Client: Which surface of the target does the binder cover?

Consultant: A mostly helical patch, mixing hydrophobic side chains with arginines, on a cyclic nucleotide-binding/CBS domain-containing protein from Miltoncostaea. Every structure and outcome here is computed, not measured.

Client: The target sequence is MDRSVSEVMADVKVRLSPDDSIRRAAARLRDARTGLAVVDADGGGVFTERDLLRAISEGVDLDSARVGDHMTPQPVAVSADTTLGEACDRMIERGVRHLLVAGADGAVTGVLNMRDVVGVLSGAAALGAVPPARGS

The starting 71-residue minibinder is GLSPEDRERKRRMVEAAREAERRWPSMSSAEKRAALRELIQLTLDYADRVPEDVEESERAMQVAIDLALSL

Co-folded model of the target and the binder:
Amino acid sequence: MDRSVSEVMADVKVRLSPDDSIRRAAARLRDARTGLAVVDADGGGVFTERDLLRAISEGVDLDSARVGDHMTPQPVAVSADTTLGEACDRMIERGVRHLLVAGADGAVTGVLNMRDVVGVLSGAAALGAVPPARGS
Amino acid sequence: GLSPEDRERKRRMVEAAREAERRWPSMSSAEKRAALRELIQLTLDYADRVPEDVEESERAMQVAIDLALSL
Repeated sequence: MDRSVSEVMADVKVRLSPDDSIRRAAARLRDARTGLAVVDADGGGVFTERDLLRAISEGVDLDSARVGDHMTPQPVAVSADTTLGEACDRMIERGVRHLLVAGADGAVTGVLNMRDVVGVLSGAAALGAVPPARGS
Repeated sequence: GLSPEDRERKRRMVEAAREAERRWPSMSSAEKRAALRELIQLTLDYADRVPEDVEESERAMQVAIDLALSL
């Protein structure tokens, strides 16, 4: 059986409100040494280091600018029992380098990054994701 | 290996991060904001062009974030 996302995913280290300031969000990412936070917004959201850098470069006031105005909305998510091969395909199709992992109730329980998925799939599991040519 | 163009992008990003850190205490507020804009532009450009070089782009991103928080 293919390995599932739940076997490889990482914990969500930082959770933010859309009303959090950019300064608070930046401090939270730095202190947790992570490049991604989950945002508790309608429809879901993530706030990444790239989102943060864009906001800084735009010259926003870090204390008054809000996460909800600078986050990535509607992030891509998969279920915990999604296979690693399916997750990799999803990242490639959507042009993203991470997926959120949602539990049965829809709550985000983890994060899956492409670096970890590709590392696992490039070993023996990669042969299982590419079926052998069918003989006649 | 990196293309010559991507090697130059990497060099410019790394140098901008190092210079921003070195010069930060002597910069005016306007100079600090300009240095951050330049560093971030170089960092995001490199990260978009060479996404697999995570270590170097993350290092530069961290420099920009630390400096911005000090404003």

Each mutant builds on the incumbent, the best design so far. Binder Leu36, in helix 2, grazes target Ile56. What would you expect L36M to do to binding?

Consultant: Probably weaken it. Methionine does pack against that isoleucine, but binder Leu69 loses its packing on target Arg23. The contacts offer no clear explanation.

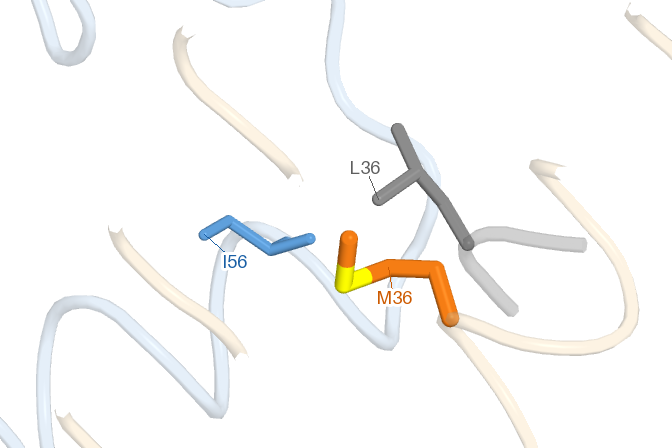
L36M beside target Ile56, with the old side chain gray, the new one orange and target residues blue. Dashes in these pictures mark polar contacts in a single prediction; the text goes by what most predictions agree on, which may be fewer bonds.

Client: Binder Ala47 and Asp66 graze target Arg50 and Arg30 respectively. Binder Leu69, in helix 3, packs on target Arg23, Ala26 and Arg30, with a backbone hydrogen bond to Arg23. Is A47T with D66E and L69P an improvement?

Consultant: No, a large predicted step backward. Thr47 hydrogen-bonds to target Arg50 and Glu66 packs on Arg30, but binder Ala68 loses target Ile56. Proline may strain the helix, though no edit is isolated.

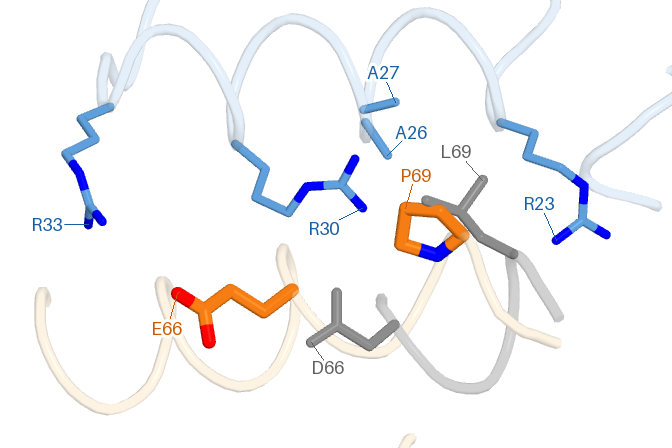
L69P and D66E with target Arg23, Ala26, Ala27 and Arg30.

Client: Binder Ala64, in helix 3, lightly touches target Leu53. True or false: with A64F and L69M, binding falls below the incumbent's.

Consultant: True, it is predicted to bind far less well, and the model finds no reliable placement. Phenylalanine may be too bulky there.

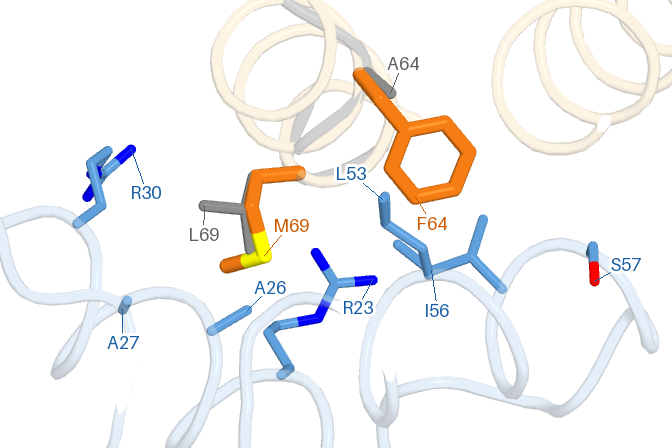
L69M and A64F, laid onto the earlier pose, near target Arg23, Arg30, Leu53 and Ile56.

Client: Tell me if L69M alone, replacing that leucine beside target Arg23, compromises binding.

Consultant: No, predicted binding is intact. Methionine keeps the backbone bond and packs on target Arg23, Ala26 and Ala27. That points to A64F as the previous mutant's problem.

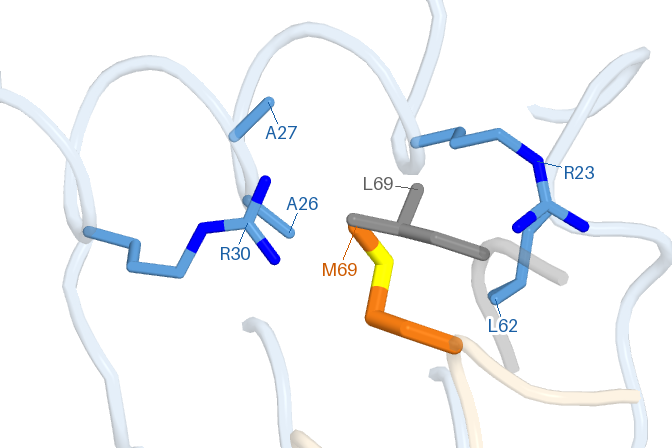
L69M with target Arg23, Ala26, Ala27 and Arg30.

Client: Binder Arg37, in helix 2, brushes target Ser57. True or false: R37S with L69I would outperform the incumbent.

Consultant: False, it is expected to underperform. Ser37 makes no lasting contact, and Ile69 keeps the backbone bond but packs only on target Ala26. Isoleucine's branching may fit poorly, but either edit could be responsible.

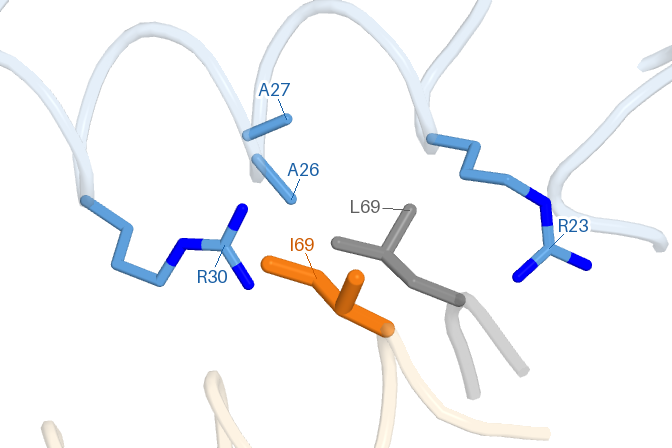
L69I with target Arg23, Ala26 and Arg30.

Client: In helix 3, binder Glu58 just reaches target Arg115, and Asp66 just reaches Arg30. How would you categorise E58D with D66E?

Consultant: Affinity-enhancing, by prediction, so this becomes the incumbent. Asp58 forms salt bridges with target Arg97 and Arg115, despite the like charge of Glu49 nearby. Glu66 bridges to target Arg30, and binder Gln62 hydrogen-bonds to Glu49. Better charge pairing plausibly explains the gain.

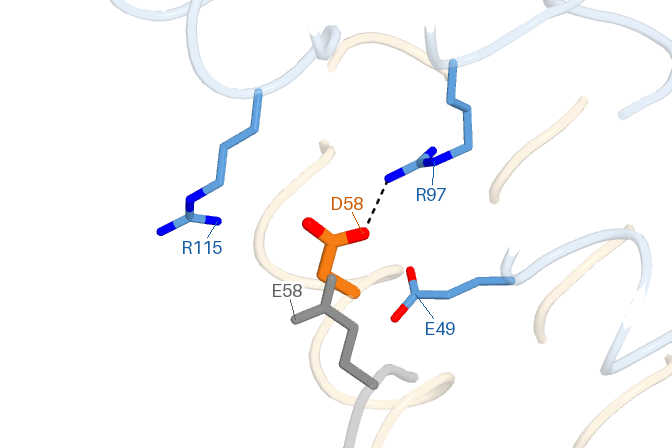
E58D with target Glu49, Arg97 and Arg115.

Client: Binder Ile40, in helix 2, packs on target Leu53, Ile56 and Ser57, while binder Glu55 has no lasting contact. What should I40L with E55P do?

Consultant: Probably weaken binding. Leu40 keeps only target Leu53, the binder shifts, and its Val54 loses target Met114 and Arg115. Poorer packing or a proline in helix 3 could be the cause.

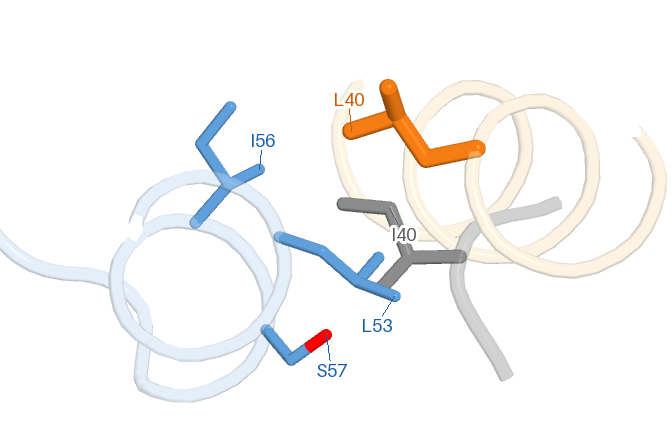
I40L with target Leu53, Ile56 and Ser57.

Client: Binder Leu44 packs on target Arg50 and Leu53, binder Val54 on Met114 and Arg115, and binder Ser57 hydrogen-bonds to target Arg97. Does L44W with V54I and S57G improve things?

Consultant: No, the prediction is a step backward. Tryptophan adds target Arg54, but the binder moves, Ile54 misses Met114, and both Gly57 and Asp58 lose their bonds to Arg97. Those losses may outweigh the added packing.

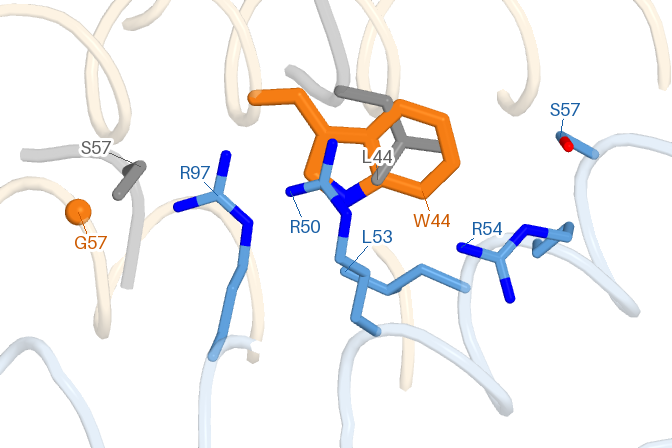
L44W and S57G with target Arg50, Leu53, Arg54 and Arg97.

Client: Binder Ile40 rests on its three target partners, and the terminal Leu71 skims target Arg23. True or false: I40M with L71D binds less well than the incumbent.

Consultant: True, far less well in the model. Met40 misses target Ser57, Asp71 holds no contact, and binder Ile65 and Ala68 lose target Glu49 and Ile56 respectively. Central packing seems loosened, by either edit or both.

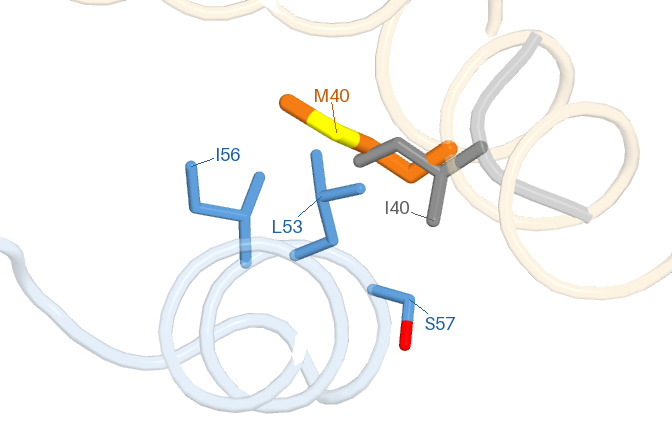
I40M with target Leu53, Ile56 and Ser57.

Client: Binder Ala68, late in helix 3, sits against target Ile56. Does A68V compromise binding?

Consultant: Yes, predicted binding suffers. Valine adds target Leu62, but binder Gln62 and Leu69 lose their hydrogen bonds to the target. The larger side chain may nudge the helix out of position.

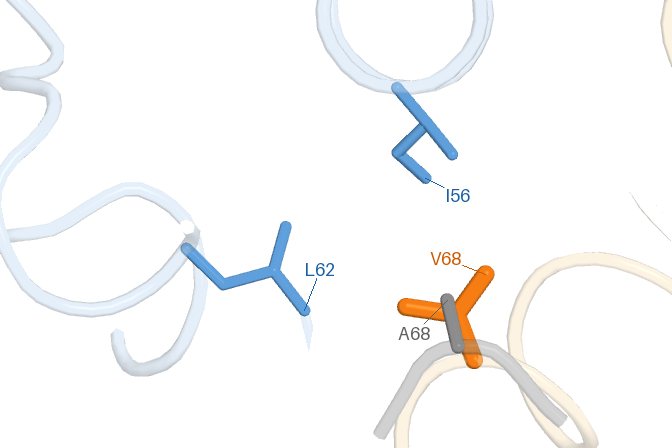
A68V with target Ile56 and Leu62.

Client: Binder Glu52, in the loop before helix 3, grazes target Val118 and Val130. True or false: E52L would outperform the incumbent.

Consultant: True, it is predicted to, and it takes over. Leucine only lightly touches target Cys88, Ile92, Met114 and Val118, so the benefit may come from removing a charge from hydrophobic surroundings.

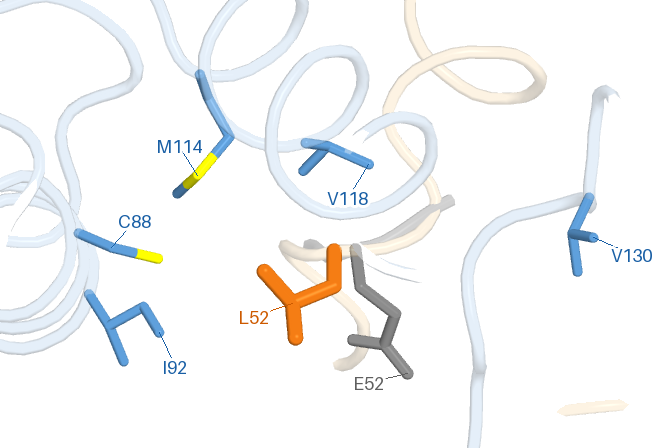
E52L with target Cys88, Ile92, Met114 and Val118.

Client: Binder Asp48, in helix 2, forms a salt bridge with target Arg50, and Leu71 skims Arg23. How would you categorise D48E with L71Q?

Consultant: Affinity-neutral, as computed, so the incumbent stays. Glu48 trades the bridge for packing on target Pro132 and Ala133 and a backbone bond to Ala133, which may compensate. Gln71 remains peripheral.

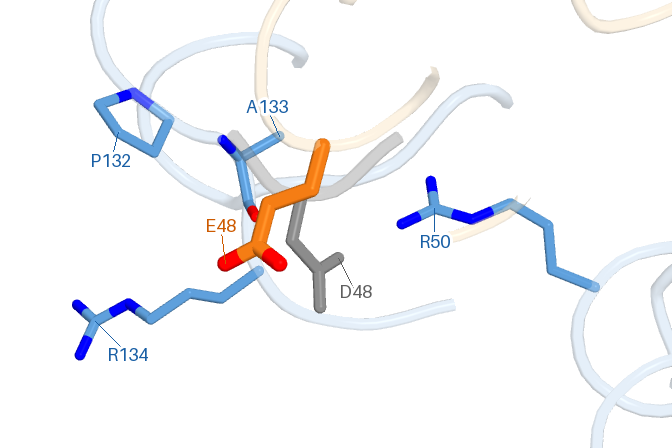
D48E with target Arg50, Pro132 and Ala133.

Client: Binder Asp58 bridges target Arg97 and Arg115. What would you expect from reverting it with D58E?

Consultant: Probably no change, and the aspartate stays. Glutamate now makes both bridges, so either acid seems to serve. This hints that D66E mattered more in the earlier pair, although the background has since changed.

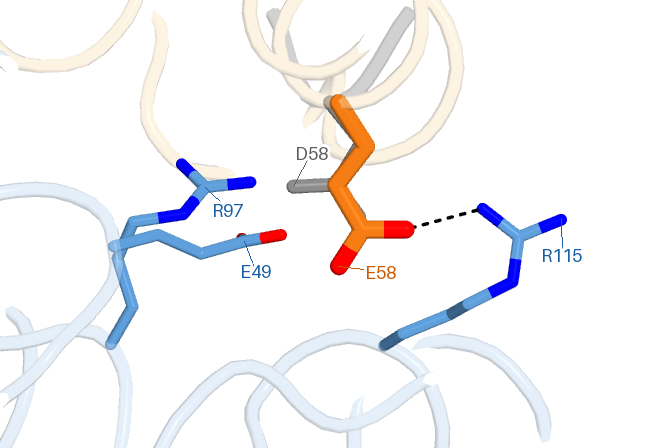
D58E with target Glu49, Arg97 and Arg115.

Client: Binder Met61, in helix 3, packs on target Leu53 and Arg97, and Glu66 pairs with Arg30. Is M61L with E66K an improvement?

Consultant: No, a predicted step backward. Leu61 exchanges target Arg97 for Glu49, and Lys66 loses contact. A positive charge facing an arginine is a plausible cause, though the edits come together.

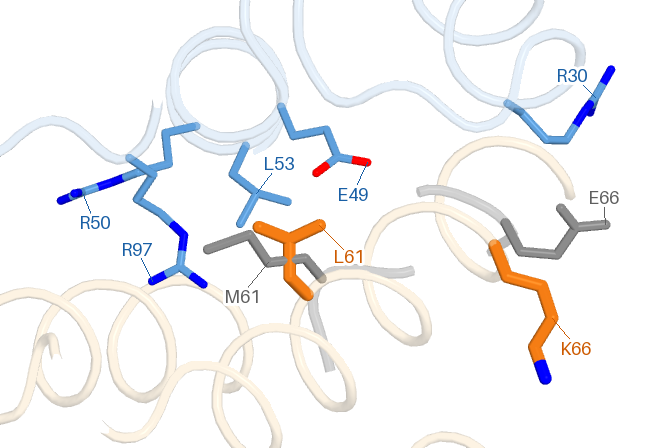
M61L and E66K with target Arg30, Glu49, Leu53 and Arg97.

Client: Binder Glu21, in helix 1, has no lasting contact, and Ala47 grazes target Arg50 and Arg97. Binder Val54 packs on target Met114, Arg115 and Val118, with a backbone bond to Arg97. True or false: E21Q with A47Q and V54T binds less well than the incumbent.

Consultant: False; predicted binding improves, and all three carry forward. Gln47 hydrogen-bonds to target Arg50 and packs on Arg97, Thr54 keeps only Met114 and Arg115, and Gln21 stays out of contact. Gln47's reach may help, but the credit cannot be divided.

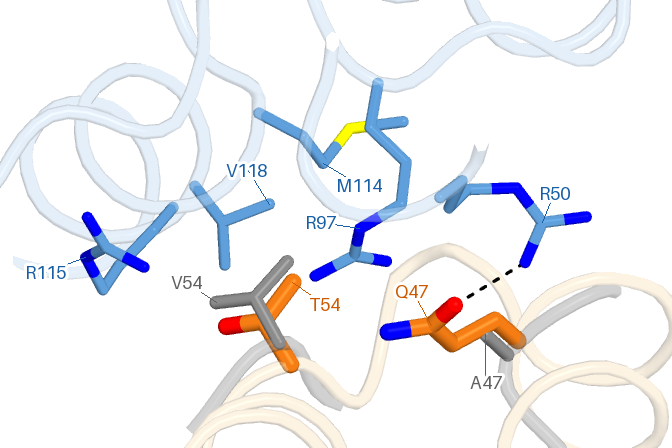
V54T and A47Q with target Arg50, Arg97, Met114 and Arg115.

Client: Binder Ile65, in helix 3, packs on target Glu49 and Leu52. Tell me if I65M compromises binding.

Consultant: Yes, in the prediction it does. Methionine touches the same two residues, so the contacts don't explain the loss.

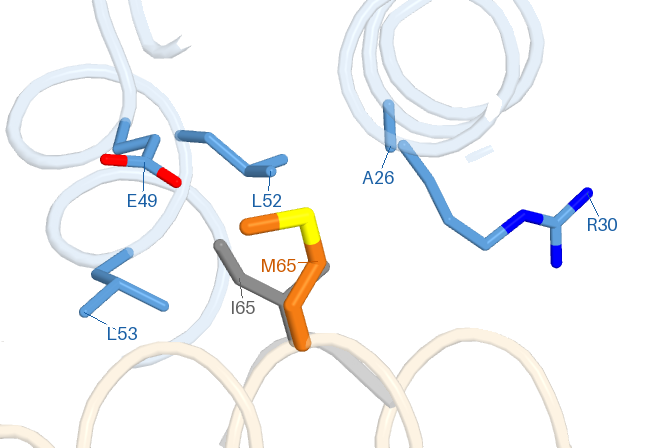
I65M with target Glu49 and Leu52.

Client: Which design comes out best?

Consultant: The one carrying E21Q, A47Q, E52L, V54T, E58D and D66E. It is predicted to bind far better than the start, with a confidently modelled interface. Its sequence is GLSPEDRERKRRMVEAAREAQRRWPSMSSAEKRAALRELIQLTLDYQDRVPLDTEESDRAMQVAIELALSL

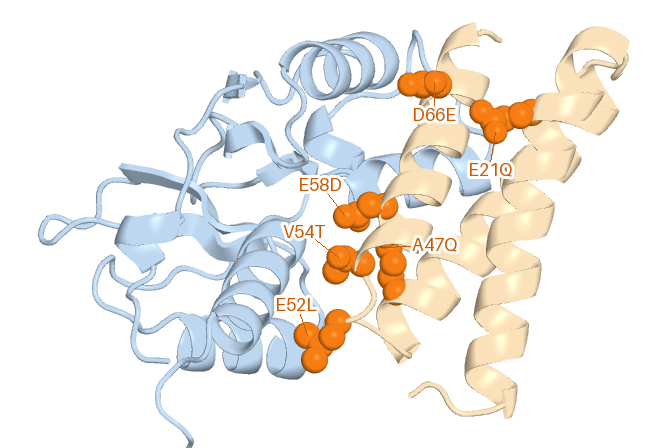
The final complex, target pale blue and binder pale orange, with side chains that differ from the start as orange spheres.

Client: So what does this target want from a binder?

Consultant: The predictions favor closely fitted hydrophobic side chains over target Leu52, Leu53 and Ile56: binder Ile40, Leu44, Met61 and Ile65, with small alanines at 64 and 68. Leucine or methionine suits binder position 69, and leucine at 52 suits target Ile92 and Met114.

Around that core, they favor acidic or polar partners for the arginines: binder Gln47 and Asp48 at target Arg50, and either acid at 58 for Arg97 and Arg115. Binder Glu66 also looks useful, though its bridge to target Arg30 is not evident in the final model.

They disfavor extra bulk at binder positions 64 and 68, and methionine at 36 or 65. Helix prolines, replacements for Ile40 and lysine at 66 also look unpromising, though these appear only alongside other edits.